A binder for this site on large ribosomal subunit protein uL22, from the Microgenomates group, has to fit helices on which hydrophobic side chains lie among charged and polar ones. It must cover the greasy patches without stranding groups that need hydrogen bonds. The binder here is a nanobody. All structures and binding effects are computed estimates that only experiments could confirm.

Target sequence: MQVKAEAKYLPISPRKVRLVADLIRGKSMGESLVLLENIPKKGAYFLKKLIYSASANAVNNLNLKEENLVVNQLLVDEGPRVKRMDKSHGARFNRGIIRKRTSHVKVILEERKNK

Starting nanobody: QVQLVESGGGLVQPGGSLRLSCAASGSISNIYRMGWYRQAPGKQRELVAHIYGRSFTNYADSVKGRFTISRDNAKNTVYLQMNSLKPEDTAVYYCNELRYPFDSGYRVIGDAYDSWGQGTQVTVSS

Folding the sequences together gives this model.
């Protein structure tokens, strides 16, 4: 049985999210939360919230046991870029435009049957 | 708000044991983690142990093998069993609970928030 959660428009580039996602893909839900707590990066902050959301849904709505949940998939897609003013220039005629990347992330938790 | 009530502190000789309890009010469905921290005089508060869910634990190196965190979800209570106590374990021990707000679909809709107990004194002295 699979449980999904999705977060869109995260203010972090897909590359940065994928670095953290690669560390936890395939691990148990509990191991993933402990590991993410020890990673001081924005990607870990967003991923722990998303994984916890999916696990809470699995436990409370589907009555699954949290010890049986595995992070089966972490799908990281590019979201729209968001324009920002570059404030490093002093005069407003010299202001640049910076386009910040965003990310869409979907987690799929799966119930492990044969452990 | 959520109230955390610690108990079980006291004076004990080196090598002794104590069990701390922390009872929390409210629903258990949005508890991300529970745990214990301690603060000795003149020092910063430090992590002792966390428990995520029912069985995933994390301990400070200084207490591994001596302390055990556990949780009774039916009573919304977390315990810290402290064995082989040493004088350096002397501190005020604080219960902590971290929650995330959920919508009806268990989507996280805000920042995590901490709740702290008022602390219980543990003194290890001969």
């Amino acid at each position: 049985m699979q449980v999904k959660a999705e977060a869109k428009y995260l203010p972090i580039s897909p590359r940065k999210v994928r670095l953290v996602a690669d560390l936890i893909r395939g691990k148990s839900m509990g191991e993933s939360l402990v590991l993410l707590e020890n990673i001081p990066k924005k990607g870990a902050y967003f991923l722990k919230k998303l994984i916890y959301s999916a696990s809470a849904n699995a436990v409370n709505n589907l009555n699954l046991k949290e010890e049986n949940l595995v992070v089966n998939q972490l799908l990281v897609d590019e979201g729209p870029r968001v324009k920002r003013m570059d404030k490093s220039h002093g005069a407003r005629f010299n202001r640049g435009i910076i386009r910040k990347r965003t990310s869409h992330v979907k987690v799929i938790l799966e119930e492990r049957k044969n452990k | 708000q959520v109230q955390l009530v610690e108990s079980g502190g006291g004076l004990v000789q080196p090598g002794g044991s104590l069990r701390l309890s922390c009872a929390a009010s409210g629903s258990i469905s949005n508890i991300y983690r529970m745990g214990w921290y301690r603060q000795a005089p003149g020092k910063q508060r430090e992590l002792v142990a966390h428990i995520y869910g029912r069985s995933f634990t994390n301990y400070a190196d200084s207490v591994k093998g001596r302390f055990t965190i556990s949780r009774d979800n039916a009573k919304n209570t977390v315990y810290l069993q402290m064995n082989s106590l040493k004088p350096e374990d002397t501190a005020v021990y604080y219960c902590n609970e971290l929650r995330y707000p959920f919508d009806s679909g268990y989507r996280v809709i805000g920042d995590a928030y901490d709740s702290w107990g008022q602390g219980t004194q543990v003194t290890v002295s001969s």

Residues are numbered sequentially along each chain, not by an antibody scheme. Every mutation is in the nanobody, and each trial is compared with the template, the best design so far.

## Trial 1

Q: What does p.Ser29Leu do in CDR1?

A: It is expected to leave affinity about the same. Serine only grazes target Tyr52 and Asn60, while leucine rests against Asn60. That polar partner probably offers little hydrophobic reward.

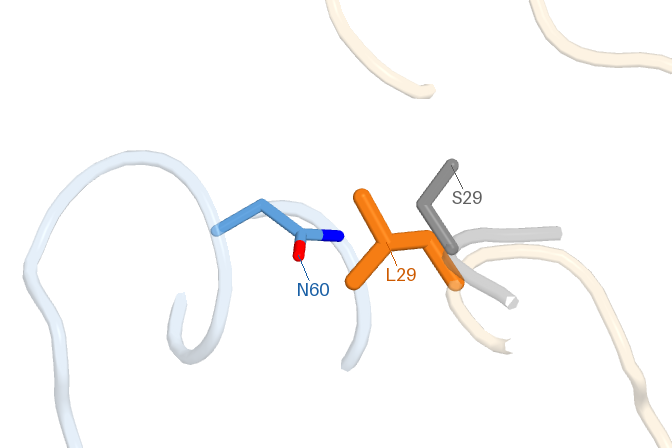
The p.Ser29Leu site near target Asn60, with the old side chain gray, the new one orange and target residues blue. Here and below, any dashes link polar atoms that lie close in one sampled model; the text goes by what most predictions agree on, which may be fewer bonds.

## Trial 2

Q: How does p.Phe56Val fare in CDR2?

A: No real change in affinity is expected. Phenylalanine lies against target Gly30 and Glu67, and valine keeps only Gly30, suggesting that the Glu67 contact matters little in this template.

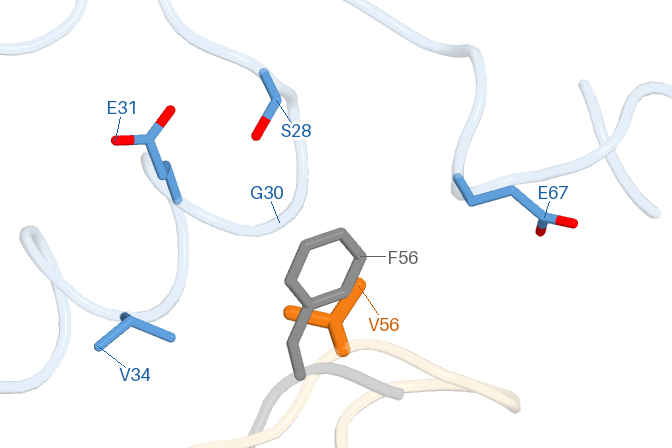
The p.Phe56Val site with target Gly30, Val34 and Glu67.

## Trial 3

Q: What follows from p.Arg107His in CDR3?

A: Affinity is expected to hold steady. Both side chains merely brush target Ser53. Binder Tyr32 gains a hydrogen bond to the backbone of target Leu33 and contact with target Lys48, without evident benefit.

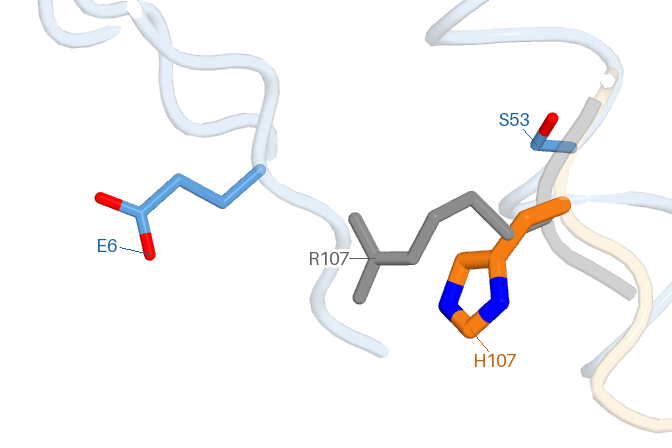
The p.Arg107His site with target Glu6 and Ser53.

## Trial 4

Q: What about p.Phe56Tyr + p.Tyr106Ile?

A: The pair is expected to reduce affinity sharply, and no reliable binding arrangement emerges. In the template, binder Tyr106 spans target Ala56, Asn57, Asn60 and Asn61, its backbone bonding to Ser53. Isoleucine may cover this polar stretch poorly, but the new hydroxyl at binder position 56 could also be responsible.

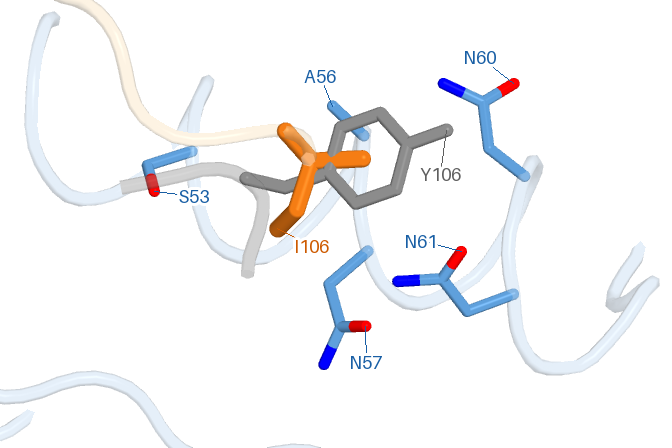
The p.Tyr106Ile site with target Ser53, Ala56, Asn57, Asn60 and Asn61.

## Trial 5

Q: How does p.Arg107Leu compare?

A: A large drop in affinity is expected, with no dependable placement of the nanobody. Arginine's faint contact with target Ser53 does not explain this. Since histidine is tolerated, the loop may need a polar residue here.

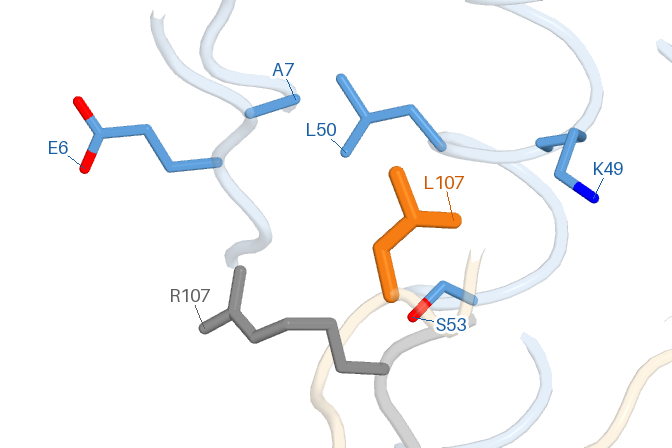
The p.Arg107Leu site with target Lys49, Leu50 and Ser53.

## Trial 6

Q: What happens with p.Ser29Gly?

A: Expected affinity hardly moves. Glycine still skims target Tyr52 but loses the faint touch on Asn60. With leucine also neutral, this side chain seems to contribute little.

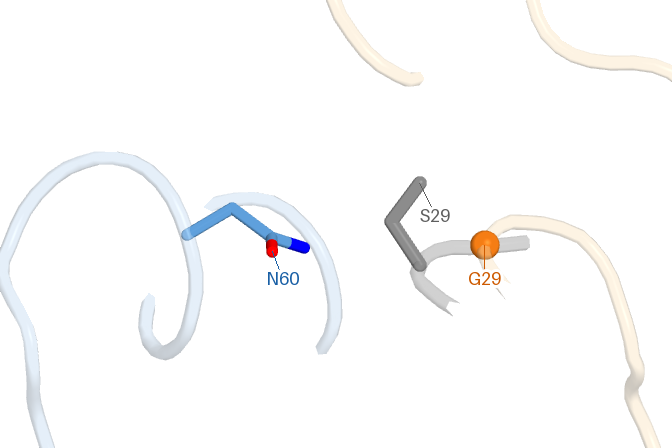
The p.Ser29Gly site near target Asn60.

## Trial 7

Q: What is the effect of p.Tyr32Val + p.Arg107Ala?

A: Together they are expected to reduce affinity greatly, leaving the complex too uncertain to read. Valine removes a ring that lies against target Leu33 and Tyr52, while alanine removes the polarity that binder position 107 may need. Either could account for the loss.

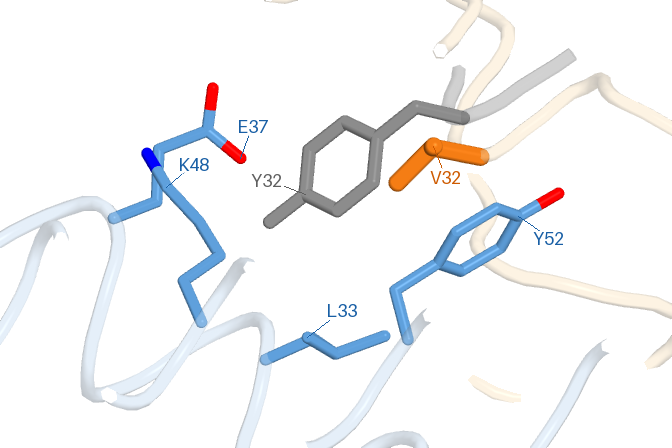
The p.Tyr32Val site with target Leu33, Glu37, Lys48 and Tyr52.

## Trial 8

Q: What does p.Phe102Ile do in CDR3?

A: It is expected to make little difference to affinity. Phenylalanine sits against target Tyr52 and Ala56, which isoleucine scarcely reaches. An aromatic ring appears dispensable here.

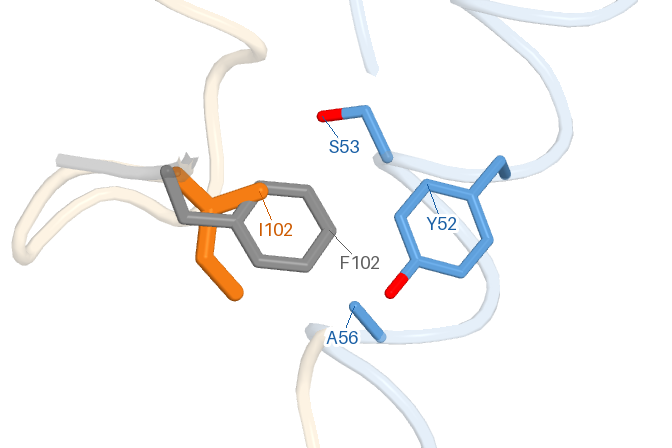
The p.Phe102Ile site with target Tyr52, Ser53 and Ala56.

## Trial 9

Q: How does p.Phe102Met + p.Val108Ile fare?

A: The pair is expected to enhance affinity, and both mutations enter the template. Methionine keeps target Tyr52 and Ala56 and adds Ser53, while isoleucine, like valine, leans on target Lys49. Binder Tyr32 gains contact with target Glu37, though binder Asp111 loses its hydrogen bond to target Tyr45. Flexible methionine may follow the helix better, or larger isoleucine may cover more of the lysine's hydrocarbon stem; their contributions cannot be separated.

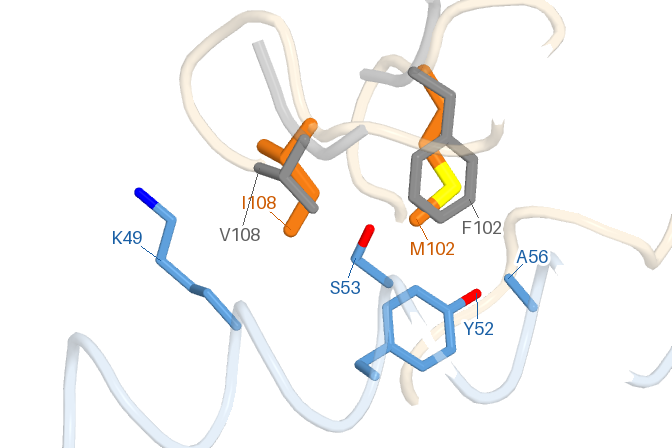
The p.Phe102Met + p.Val108Ile sites with target Lys49, Tyr52, Ser53 and Ala56.

## Trial 10

Q: What follows from p.Phe56Leu?

A: This mutation is expected to reduce affinity. Both residues contact target Gly30, and binder Tyr32 even gains a backbone hydrogen bond to target Tyr52. The contacts do not explain the decline, nor why valine was tolerated earlier.

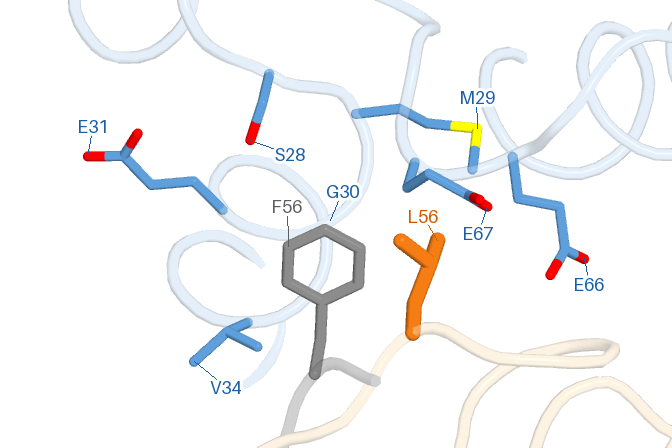
The p.Phe56Leu site with target Met29, Gly30, Glu66 and Glu67.

## Trial 11

Q: What about p.Ser55Gly in CDR2?

A: Essentially unchanged affinity is expected. Neither residue makes lasting contact with the target, so removing the hydroxyl apparently costs little in this template.

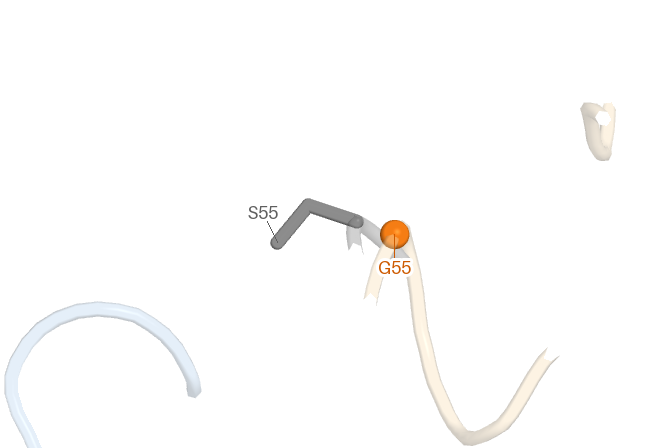
The p.Ser55Gly site, with no target residue close enough to draw.

## Trial 12

Q: What happens with p.Arg54Ile + p.Phe56Leu?

A: Affinity is expected to fall steeply, and no trustworthy complex is predicted. The template's Arg54 bonds through its backbone to target Glu66, and its charge may suit that acidic neighborhood. Leucine alone does less harm, which suggests that replacing arginine adds to the damage.

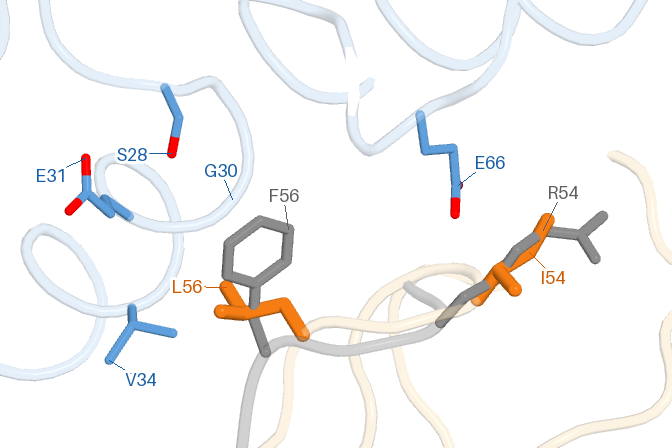
The p.Arg54Ile + p.Phe56Leu sites with target Gly30, Val34 and Glu66.

## Trial 13

Q: What does p.Ile31Val do in CDR1?

A: It is expected to enhance affinity, so valine joins the template. Isoleucine's backbone hydrogen bond to target Tyr52 gives way to a light touch, but binder Asn30 gains a hydrogen bond to target Asn60. The smaller side chain may let the loop settle so that these amides meet.

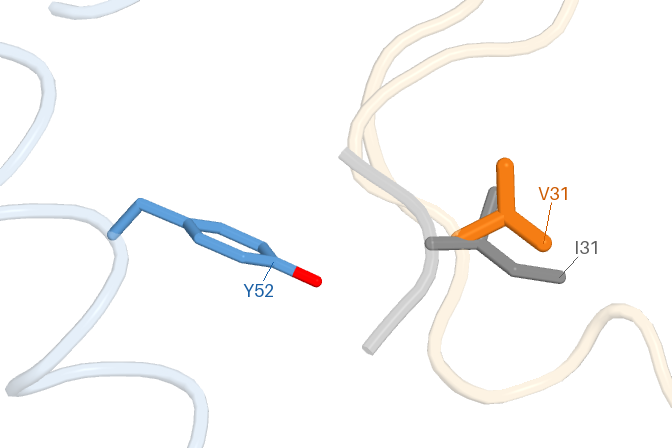
The p.Ile31Val site beside target Tyr52.

## Trial 14

Q: How does p.Ser55Gly fare in the current template?

A: Here it is expected to reduce affinity greatly. Serine's glancing contact with target Glu67 disappears. Binder Val31 gains a backbone bond to target Tyr52, but binder Asn30 loses its bond to target Asn60. Glycine's flexibility may unsettle an arrangement that the earlier template lacked.

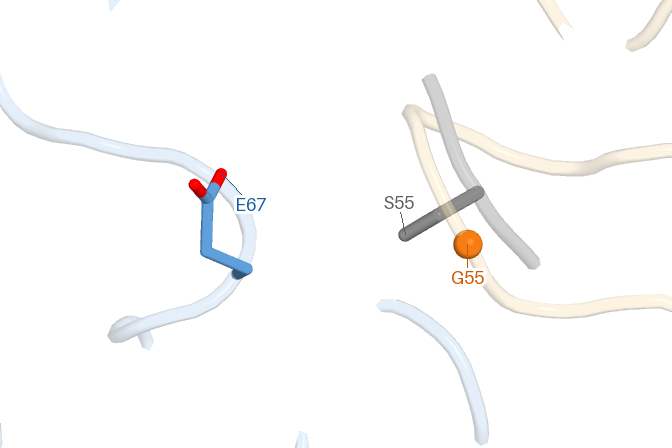
The p.Ser55Gly site near target Glu67.

## Trial 15

Q: What is the effect of p.Tyr52Leu in the nanobody's CDR2?

A: Enhanced affinity is expected, and leucine is carried forward. The tyrosine contacts target Val34 and Glu37; leucine keeps both and adds Leu33, which binder Tyr32 relinquishes. Binder Arg54 now meets target Val59 and hydrogen-bonds to Asn60, while binder Val31 gains a backbone bond to target Tyr52. A compact aliphatic side chain plausibly fits this hydrophobic patch better, letting its neighbors draw closer.

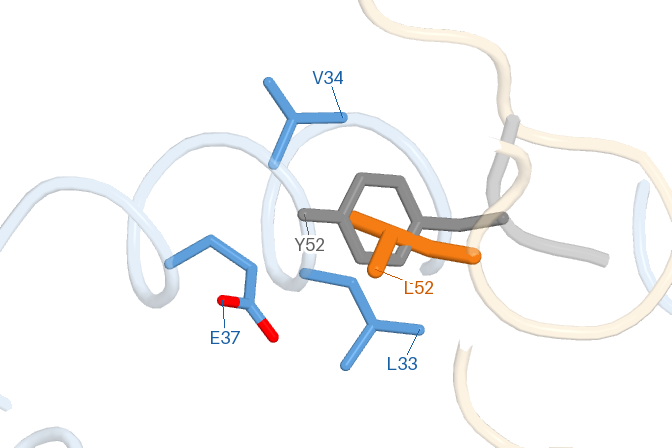
The p.Tyr52Leu site with target Leu33, Val34 and Glu37.

## Trial 16

Q: How does p.Arg54Ile + p.Phe56Leu fare on this template?

A: The pair is expected to reduce affinity severely. Isoleucine keeps target Val59 and the backbone bond to Glu66, and also rests against Glu66, but cannot reproduce arginine's hydrogen bond to Asn60. Phenylalanine now spans target Met29, Gly30, Leu33, Glu66 and Glu67, whereas leucine retains only Gly30. Both losses probably matter.

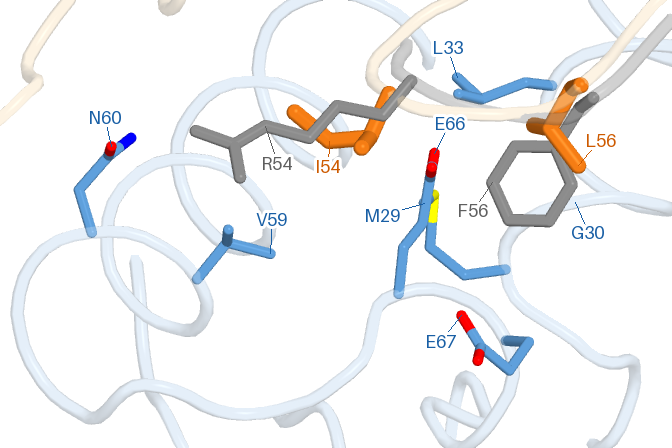
The p.Arg54Ile + p.Phe56Leu sites with target Gly30, Val59, Asn60 and Glu66.

## Trial 17

Q: What does p.Phe56Leu do alone here?

A: Reduced affinity is expected, though less so than with the pair. The ring's broad footprint again shrinks to target Gly30, and binder Val31 loses its backbone bond to target Tyr52. In this template, a flat ring seems to suit the surface around the glycine.

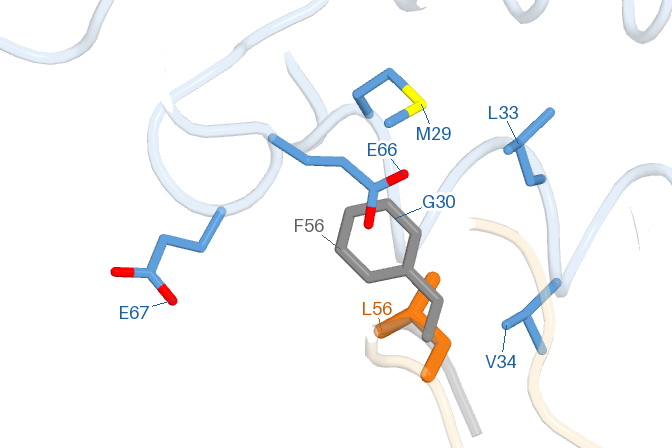
The p.Phe56Leu site with target Met29, Gly30, Leu33, Glu66 and Glu67.

## Trial 18

Q: What follows from p.Asn30Leu in CDR1?

A: It is expected to reduce affinity. The backbone bond to target Tyr52 survives, but leucine has no amide to bond with target Asn60. Binder Arg54 also loses its bond to that asparagine, and binder Phe56 leaves target Leu33, suggesting that Asn30 helps organize the interface.

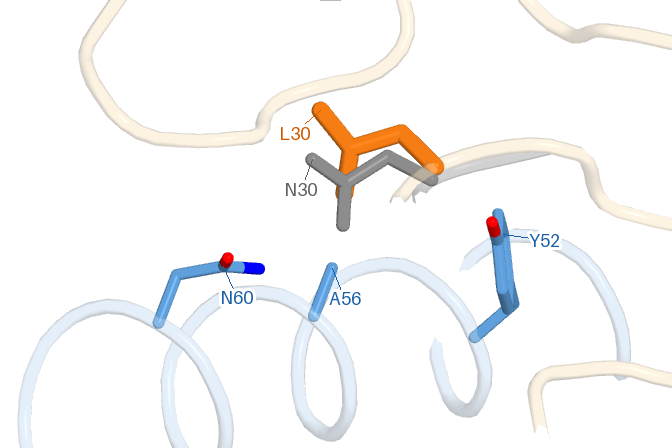
The p.Asn30Leu site with target Tyr52, Ala56 and Asn60.

## What the target wants

The best design carries p.Ile31Val + p.Tyr52Leu + p.Phe102Met + p.Val108Ile. It is expected to have much higher affinity than the starting nanobody, although its modelled interface is only moderately certain.

Final nanobody: QVQLVESGGGLVQPGGSLRLSCAASGSISNVYRMGWYRQAPGKQRELVAHILGRSFTNYADSVKGRFTISRDNAKNTVYLQMNSLKPEDTAVYYCNELRYPMDSGYRIIGDAYDSWGQGTQVTVSS

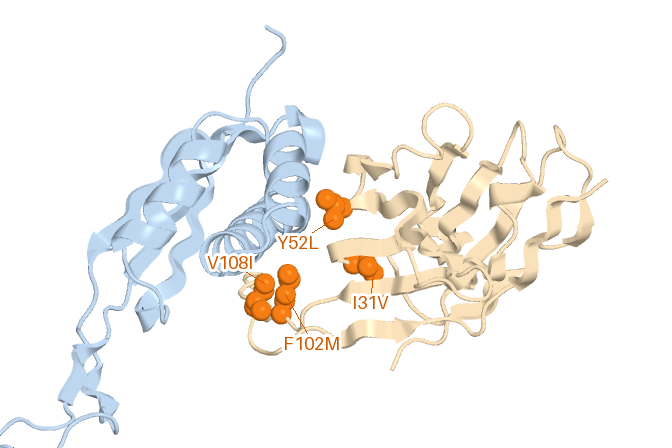
The final complex, with the target pale blue, the binder pale orange and side chains that differ from the start as orange spheres.

The predictions favor hydrophobic side chains of suitable shape: binder Leu52 on target Leu33 and Val34, Phe56 over target Gly30, the smaller valine at binder position 31, and Met102 together with Ile108 along the target helix from Lys49 to Ala56. They also favor polar partners, with binder Asn30 and Arg54 bonding to target Asn60, and binder Ser55 to target Glu66.

Binder Tyr32 and Tyr106 make extensive contacts but are never mutated alone. Binder Arg33, salt-bridged to target Glu37, and binder Tyr100, against target Lys49 and Tyr52, are untested.

In the binder, the predictions argue against leucine at 30, 56 or 107, isoleucine at 54 alongside Leu56, and glycine at 55 once Val31 is present.